User: The target is the toxin SymE-like domain-containing protein from Xenorhabdus: MSLHVSFRHTDIGIPELILNGSALSDAGFTANELFHISQFSNGIIISLVDPDVDLVSLINEVEDNPYEGIDSIRENGELYIAGDWLTLSNLEEQPINIEMESGKIMLRPKLIDMPMI

The starting antibody Fv, numbered sequentially along each chain, is: VH: QVQLVESGGGVVRPGRSLRLSCAASGFTFSRKHFNWVRQAPGKGLEWVAYIERDGGEKYYRDSVKGRFTISRDDSKNTLYLQMNSLRTEDTAVYYCARRLRGDFSSDYYLNILDVWGLGTTVTVSS VL: DIVMTQSPLSLSVTPGEPASISCRSSQSLRLSEYLSNLDWYLQKPGHSPQLLIYLARRRSSGVPDRFSGSGSGTEYTLKISRVEAEDVGVYYCMQTKQYPLTFGQGTKLEIK

Here is the predicted structure of the unmutated complex.
């Protein structure tokens, strides 16, 4: 299994994180699948959206809450995260610990190893 | 309660202008996206225009491009459609509709029109 | 533009019987195995449209489970397992893949 991670910035300085590779698809994160993002002070949790969830309610919640997001795996298989997700989660310009299981990805700074609540 | 209420419709002669308003309540207007959709008498639904939150991207159907302008005033929780150079084929009931989009990088991934207004009638006749 | 074609355009159903409405698109609306850029709206007489089914198969909140959506690619179906009097109105499919957003012609459902 492979996982490729790219950090970069847009032309106006917005940080970007791109995940790609067979580890994503093996965990169920395939092209056009929906995922939910939860932001914490020291990390991000990414979860596949359950087919049975009330998606309209979820989208309304996400749109009203800056600490949550919803997006999809790109057609080329990339998982793309940008902007405030990285800044507010203390994930830019440092090593990142990536933990992956079926339908779930957890991103945290390697310099801070805190238990998930 | 989530609600959209249109106003500003009326009877006008071809070539004149009207401005439609859509007053919103019960949700955070500034974080939502909106469309105008119209329905000619006895006909089906026809999409007219779209505006992104924060006054970002705007899209128009070809037949109204250059004549209609969609806009929003987040301080008043109000969506607008300025309709210039009106034609008889613009006669319709006009609805505003809230679009759910999420944080999707593609504008085309989700276009769920989850809340619709009551409609306001525009009649263009000589 | 993506052309949406509904059939039938009119449907008369005995209460308690099933109903089926088809929608065909001129291009594939498929996003993934289970998701498609296709929504269904119901416009009851004298009312504005209301969301019924989104992403081809998902029911909007408050929509009875006798309504179901299916299909993928270019062909989609809305089914009502047992038609009730409050189901009368015009049903529209709408593609959400690209602008301009386009609707089918509508299917008028009436009670016999």
């Amino acid at each position: 299994m492979s996982l490729h991670v790219s950090f970069r910035h847009t032309d106006i300085g917005i940080p970007e994180l791109i995940l790609n590779g067979s580890a994503l698809s093996d965990a169920g994160f395939t092209a056009n699948e929906l995922f939910h993002i939860s932001q914490f002070s020291n990390g991000i949790i990414i979860s596949l959206v359950d087919p049975d969830v009330d998606l309209v309610s979820l989208i309304n919640e996400v749109e009203d809450n800056p600490y949550e997001g919803i997006d999809s795996i790109r057609e080329n298989g990339e998982l793309y995260i940008a902007g405030d997700w990285l800044t507010l989660s203390n994930l830019e310009e440092q090593p990142i610990n990536i933990e992956m299981e079926s339908g779930k990805i957890m991103l945290r700074p390697k310099l801070i190893d805190m238990p998930m609540i | 309660q989530v609600q959209l209420v249109e106003s500003g419709g009326g009877v006008v002669r071809p070539g004149r202008s009207l401005r439609l308003s859509c007053a919103a309540s019960g949700f955070t207007f500034s974080r939502k996206h909106f469309n105008w959709v119209r329905q000619a008498p006895g006909k089906g639904l026809e999409w007219v225009a779209y505006i992104e939150r924060d006054g970002g991207e705007k899209y128009y159907r070809d037949s109204v491009k250059g004549r209609f302008t969609i806009s929003r005033d987040d301080s008043k929780n109000t969506l607008y459609l300025q309709m210039n150079s009106l034609r008889t084929e613009d006669t319709a009931v006009y609805y505003c509709a809230r679009r759910l989009r999420g944080d999707f990088s593609s504008d085309y991934y989700l276009n769920i029109l989850d809340v619709w207004g009551l409609g306001t009638t525009v009649t263009v006749s000589s | 533009d993506i052309v949406m074609t509904q059939s039938p355009l009119s449907l008369s159903v005995t209460p308690g019987e099933p109903a089926s409405i088809s929608c065909r698109s001129s291009q594939s609306l498929r996003l993934s195995e289970y998701l498609s850029n296709l929504d269904w709206y119901l416009q009851k007489p004298g009312h504005s449209p209301q969301l019924l089914i989104y992403l081809a198969r998902r029911r909007s909140s408050g929509v009875p489970d006798r309504f179901s959506g299916s299909g993928s690619g270019t062909e989609y179906t809305l089914k009502i397992s047992r038609v009730e009097a409050e189901d009368v109105g015009v049903y529209y499919c709408m593609q959400t893949k690209q602008y301009p957003l386009t609707f089918g012609q509508g299917t008028k459902l009436e009670i016999k």

Expert: Every structure and outcome here is a computed prediction, unchecked by experiment.

User: Does heavy-chain G102P+F104Y+S105Q with light-chain S32T impair binding?

Expert: Yes, predicted binding is impaired, so the starting design remains the reference, the best so far, on which each candidate is built. There, the backbones of heavy-chain G102 and S105 hydrogen-bond to target E63 and D71, heavy-chain F104 rests against target L34, I70 and D71, and light-chain S32 meets target N32. Proline may distort the heavy-chain loop, but the candidate has no reliable pose to confirm that.

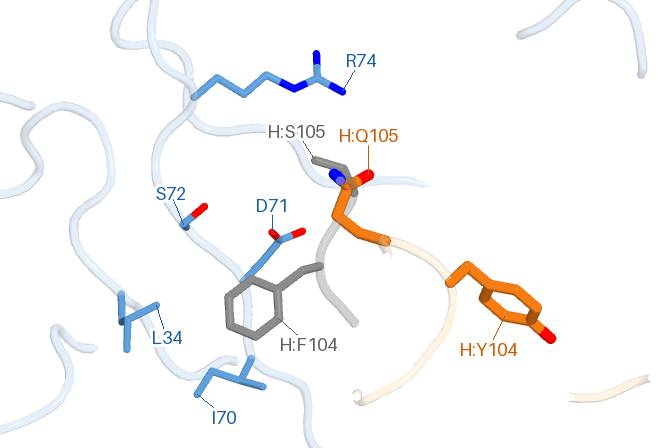
Heavy-chain F104Y+S105Q, overlaid on the earlier pose, with old side chains gray, new ones orange, and target L34, I70, D71, S72 and R74 blue. Dashes in these pictures mark polar contacts in a single prediction; only those that persist from model to model count as bonds in the text.

User: Is heavy-chain R99Q+L110I with light-chain S32N+Y34L likely to hurt the interaction?

Expert: No, it is predicted to help, and this becomes the reference. Light-chain L34 lies against target N32, where the tyrosine had no lasting contact, and heavy-chain Y108 gains a hydrogen bond to target S72. These gains may outweigh looser contacts at heavy-chain 110 and light-chain 32, and hydrogen bonds lost by heavy-chain R31 and R98.

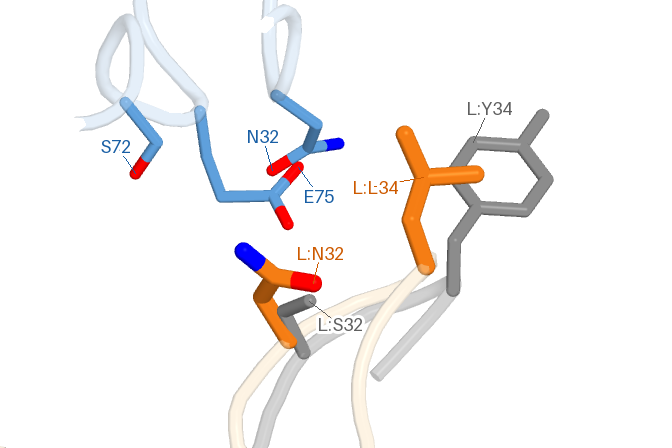
Light-chain S32N+Y34L near target N32, S72 and E75.

User: Weaker or stronger: heavy-chain R31N+Q99R with light-chain N32K+L55V?

Expert: Much weaker, by prediction. Light-chain K32 forms a salt bridge with target E75, which the asparagine only grazed. However, heavy-chain R101 and Y108 lose hydrogen bonds to target E63 and S72, suggesting that the new charge pair cannot offset a disturbed CDR-H3 loop.

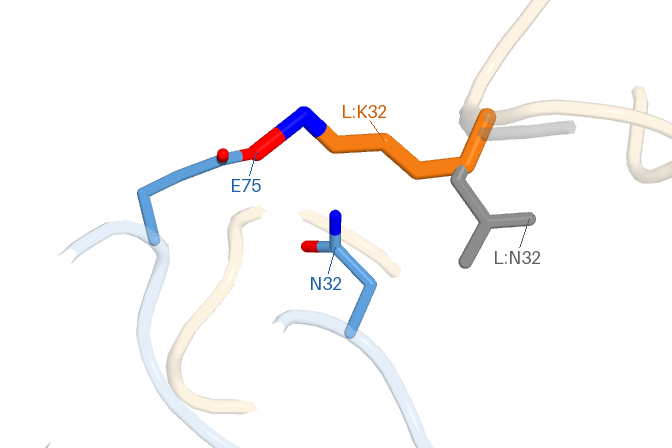
Light-chain N32K beside target N32 and E75.

User: Would heavy-chain T28V with light-chain N32W+Y54F bind weaker than the reference, or stronger?

Expert: Weaker, the prediction says. Light-chain F54 still covers target L55 and V56 but lacks the hydroxyl that bonded to their backbone. That is a plausible cost, though the other swaps may contribute: heavy-chain V28 now presses on target D64, and light-chain W32 on target N32.

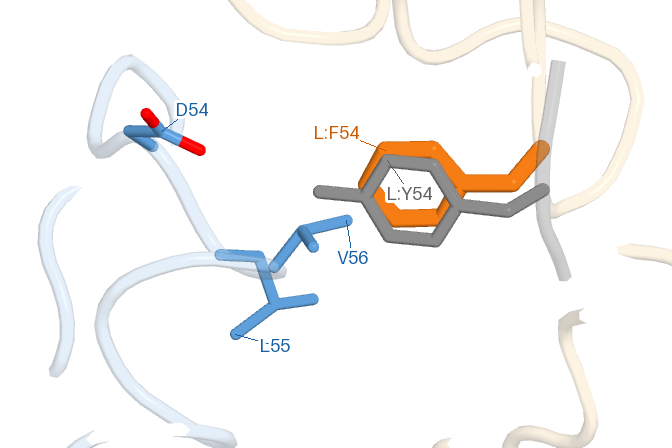
Light-chain Y54F beside target D54, L55 and V56.

User: Does heavy-chain R31N+K32Y with light-chain E33W+L55F impair binding?

Expert: Yes, predicted binding is severely impaired. In the reference, heavy-chain K32 hydrogen-bonds to target N60 and forms salt bridges with target E63 and D64. Tyrosine cannot supply that positive charge, a possible cause, although the new pose is too uncertain to read.

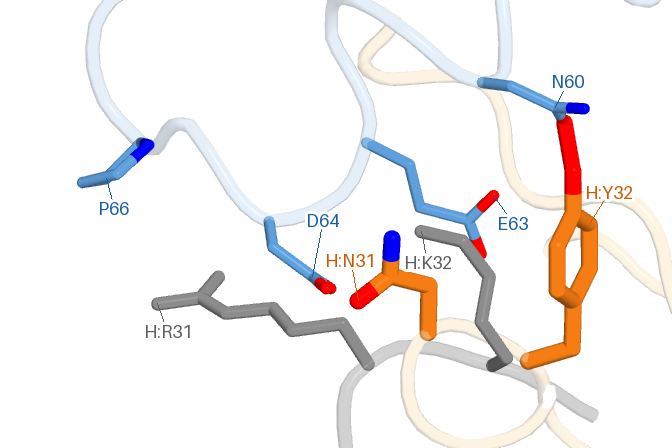
Heavy-chain R31N+K32Y near target N60, E63, D64 and P66.

User: Is heavy-chain K32T+L100Q with light-chain Y54I+L55V likely to hurt?

Expert: Yes, it is expected to hurt badly. Heavy-chain T32 gives up the lysine's salt bridges, and light-chain I54 loses the tyrosine's bonds to the target backbone. Heavy-chain Q100 gains a hydrogen bond to target N60 but abandons the leucine's hydrophobic contact with target V56.

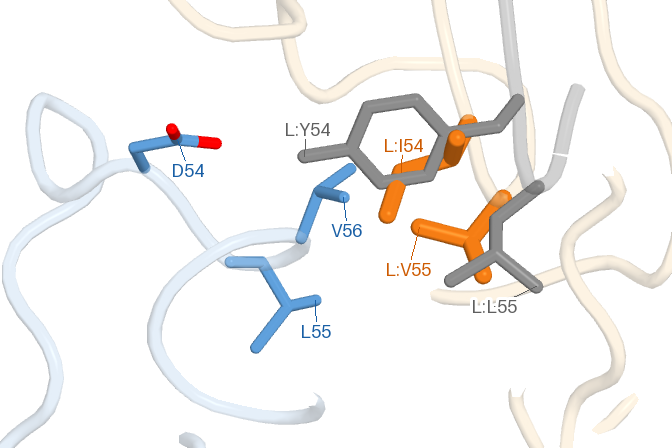
Light-chain Y54I+L55V near target D54, L55 and V56.

User: Weaker or stronger: heavy-chain S106E with light-chain S60A?

Expert: Stronger in the prediction, making it the new reference. Heavy-chain S106 only brushed target D71, whereas the longer glutamate reaches target R74, whose positive charge should suit it. Neighbouring heavy-chain S105 also gains a hydrogen bond to that arginine. Light-chain 60 makes no lasting contact either way, so the glutamate is the likelier contributor.

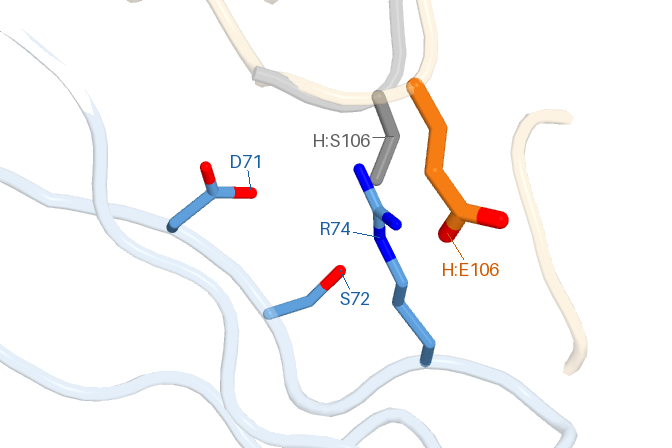
Heavy-chain S106E near target D71, S72 and R74.

User: Would light-chain E33Y+L35W+Y54V+R58M bind weaker than the reference, or stronger?

Expert: Far weaker, as modelled. Light-chain Y33 and W35 add hydrogen bonds to the backbone of target A31 and N32, and light-chain M58 keeps contact with target L55. But light-chain V54 scarcely reaches target L55 and V56, and heavy-chain S105 loses side-chain bonds to target D71 and R74. Those losses appear to dominate.

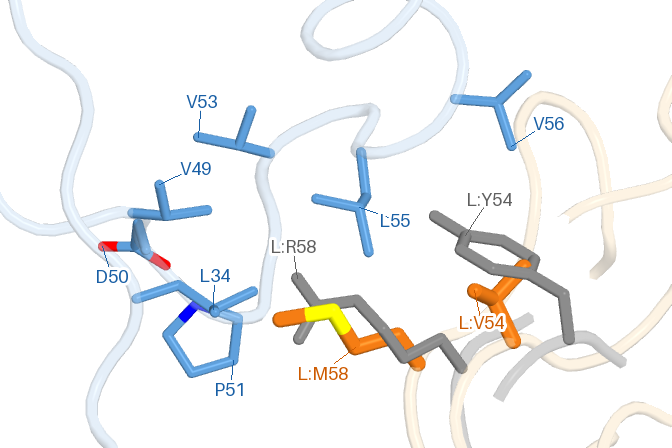
Light-chain Y54V+R58M near target P51, V53, L55 and V56.

User: Does heavy-chain L100I+E106G with light-chain R30Q+L34G impair binding?

Expert: Yes, predicted binding falls sharply. The glycines remove side chains that touched the target: heavy-chain E106 at target R74, and light-chain L34 at target N32. Heavy-chain I100 keeps target V56 while trading target N60 for I59, so the glycines look more suspect.

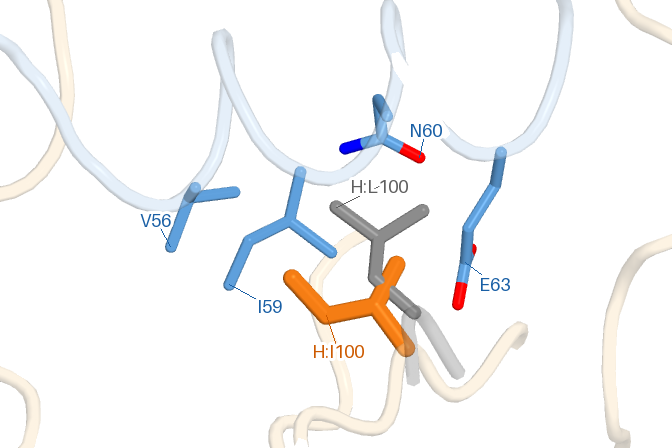
Heavy-chain L100I among target V56, I59, N60 and E63.

User: Is heavy-chain G102N+F104Y with light-chain E33R+R58Y likely to hurt?

Expert: Yes, a large loss is predicted. In the reference, heavy-chain F104 fits against target L34, I70, D71 and S72, and light-chain R58 against target L55. Reversing the charge of light-chain E33 near target E75 looks favourable, but without a dependable pose, contacts cannot explain this result.

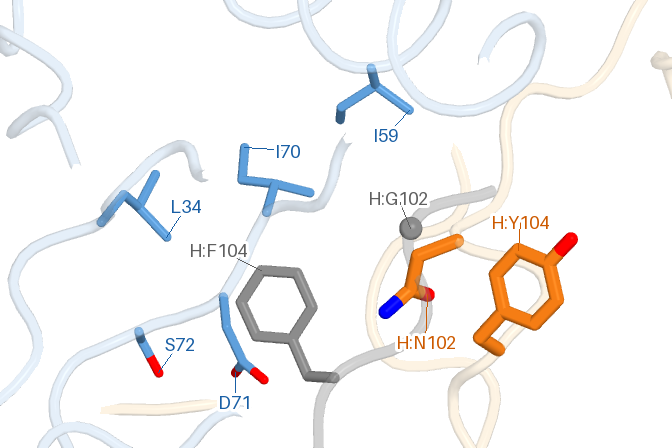
Heavy-chain G102N+F104Y, overlaid on the earlier pose, near target L34, I59, I70, D71 and S72.

User: Weaker or stronger: heavy-chain R101K+D114W with light-chain E33M?

Expert: Much weaker, as computed. Heavy-chain K101 keeps the backbone bond to target E63, while the bulky heavy-chain W114 covers target N60 as well as V56. The pose shifts, perhaps to accommodate it, and heavy-chain K32 loses its links to target N60 and E63. Heavy-chain R98 picks up both partners, apparently without compensating.

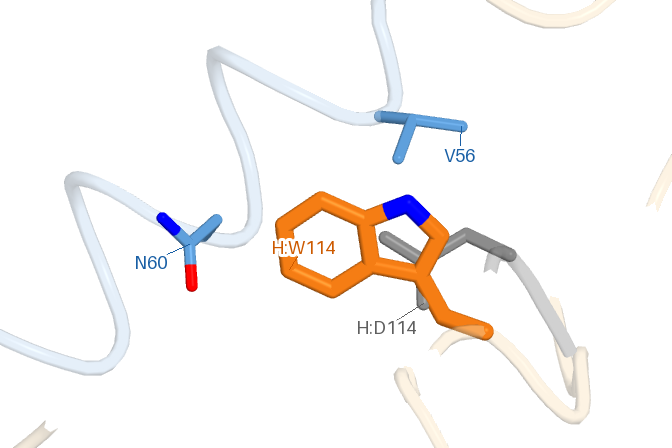
Heavy-chain D114W beside target V56 and N60.

User: Would heavy-chain F104Y+E106L with light-chain N32T bind weaker than the reference, or stronger?

Expert: It is expected to bind far more weakly. Heavy-chain Y104 only skims target I70 and D71, suggesting that the phenylalanine's site accepts an added hydroxyl poorly. Heavy-chain L106 loses the glutamate's contact with target R74, and heavy-chain S105 loses hydrogen bonds to target D71 and R74.

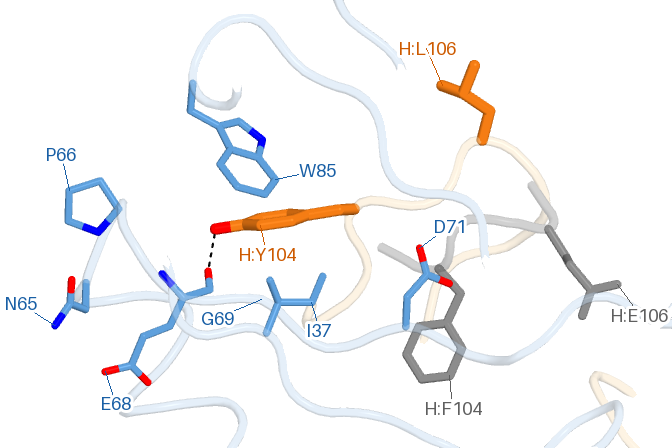
Heavy-chain F104Y+E106L with target residues including P66, E68, G69 and D71.

User: Does heavy-chain L100H+I110P with light-chain Y54N+R58M impair binding?

Expert: Yes, modelled binding drops steeply. Heavy-chain L100 and I110 and light-chain Y54 and R58 together line the target helix at L55, V56, I59 and N60. Replacing them all may strip away its hydrophobic cover, but no trustworthy pose emerges to show it.

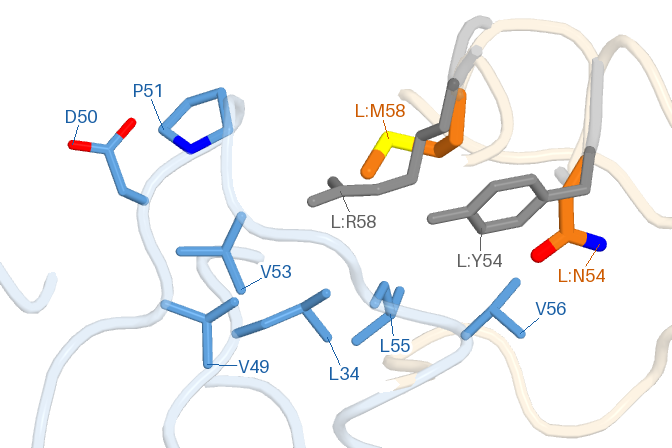
Light-chain Y54N+R58M, overlaid on the earlier pose, near target P51, V53, L55 and V56.

User: Is heavy-chain R53W+R98K+G102I+F104W likely to hurt?

Expert: Yes, it is predicted to hurt greatly. Heavy-chain I102 reaches target I59 and I70, while heavy-chain W104 leaves target I70 and D71 to lie against target N32 and L34. Heavy-chain S105 loses its bonds to target D71, so the added bulk may push the loop out of position.

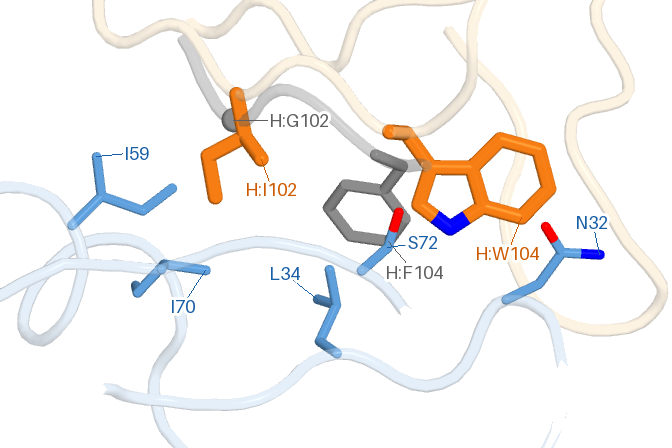
Heavy-chain G102I+F104W near target N32, L34, I59, I70 and S72.

User: Weaker or stronger: heavy-chain L100I+G102A+E106D?

Expert: Stronger, by prediction, and it becomes the reference. Heavy-chain I100 and A102 both settle against target I59, which the glycine only grazed, and heavy-chain R98 and D114 gain hydrogen bonds to target N60. Heavy-chain D106 leaves target R74 and sits near the like-charged target D71, so a snugger hydrophobic fit may outweigh some repulsion.

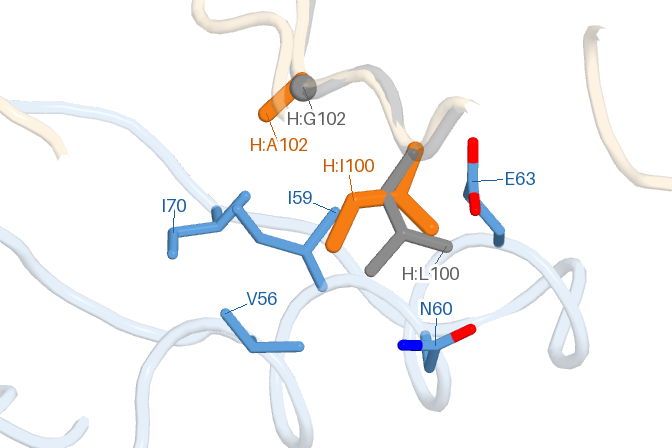
Heavy-chain L100I+G102A near target V56, I59, N60, E63 and I70.

User: Which candidate is best overall?

Expert: That latest one, predicted to bind far better than the start. It carries heavy-chain R99Q+L100I+G102A+S106D+L110I and light-chain S32N+Y34L+S60A: VH: QVQLVESGGGVVRPGRSLRLSCAASGFTFSRKHFNWVRQAPGKGLEWVAYIERDGGEKYYRDSVKGRFTISRDDSKNTLYLQMNSLRTEDTAVYYCARQIRADFSDDYYINILDVWGLGTTVTVSS VL: DIVMTQSPLSLSVTPGEPASISCRSSQSLRLNELLSNLDWYLQKPGHSPQLLIYLARRRASGVPDRFSGSGSGTEYTLKISRVEAEDVGVYYCMQTKQYPLTFGQGTKLEIK

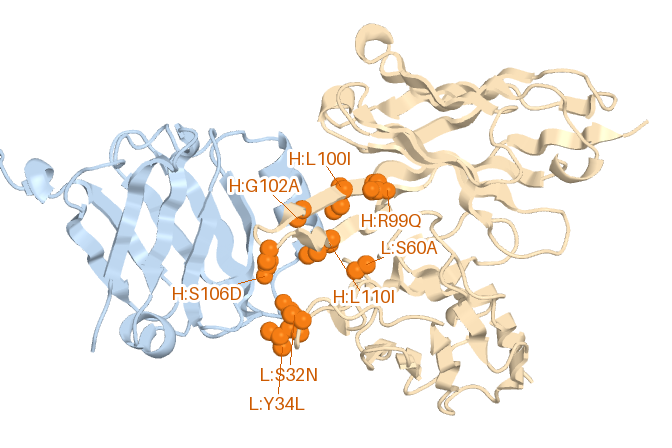
The final complex, with the target pale blue, the binder pale orange and side chains that differ from the start as orange spheres.

User: What does this target want from a binder?

Expert: Since swaps always come in groups, each preference is an inference. Along the target helix, the predictions favor a positive heavy-chain K32 facing target E63 and D64, and polar heavy-chain R98 and D114 bonding to target N60. They favor compact hydrophobic residues, heavy-chain I100 and A102, at target I59, and both the ring and hydroxyl of light-chain Y54 at target L55 and V56, with light-chain R58 alongside.

On the target strands, they favor heavy-chain F104 against target L34 and I70, hydroxyls from heavy-chain S105 and Y108 for target D71, R74 and S72, and light-chain L34 against target N32. An acidic residue at heavy-chain 106 also accompanies gains.

They disfavor replacing heavy-chain K32 or light-chain Y54, enlarging heavy-chain F104 or D114, going beyond alanine at heavy-chain 102, and cutting contacting side chains back to glycine.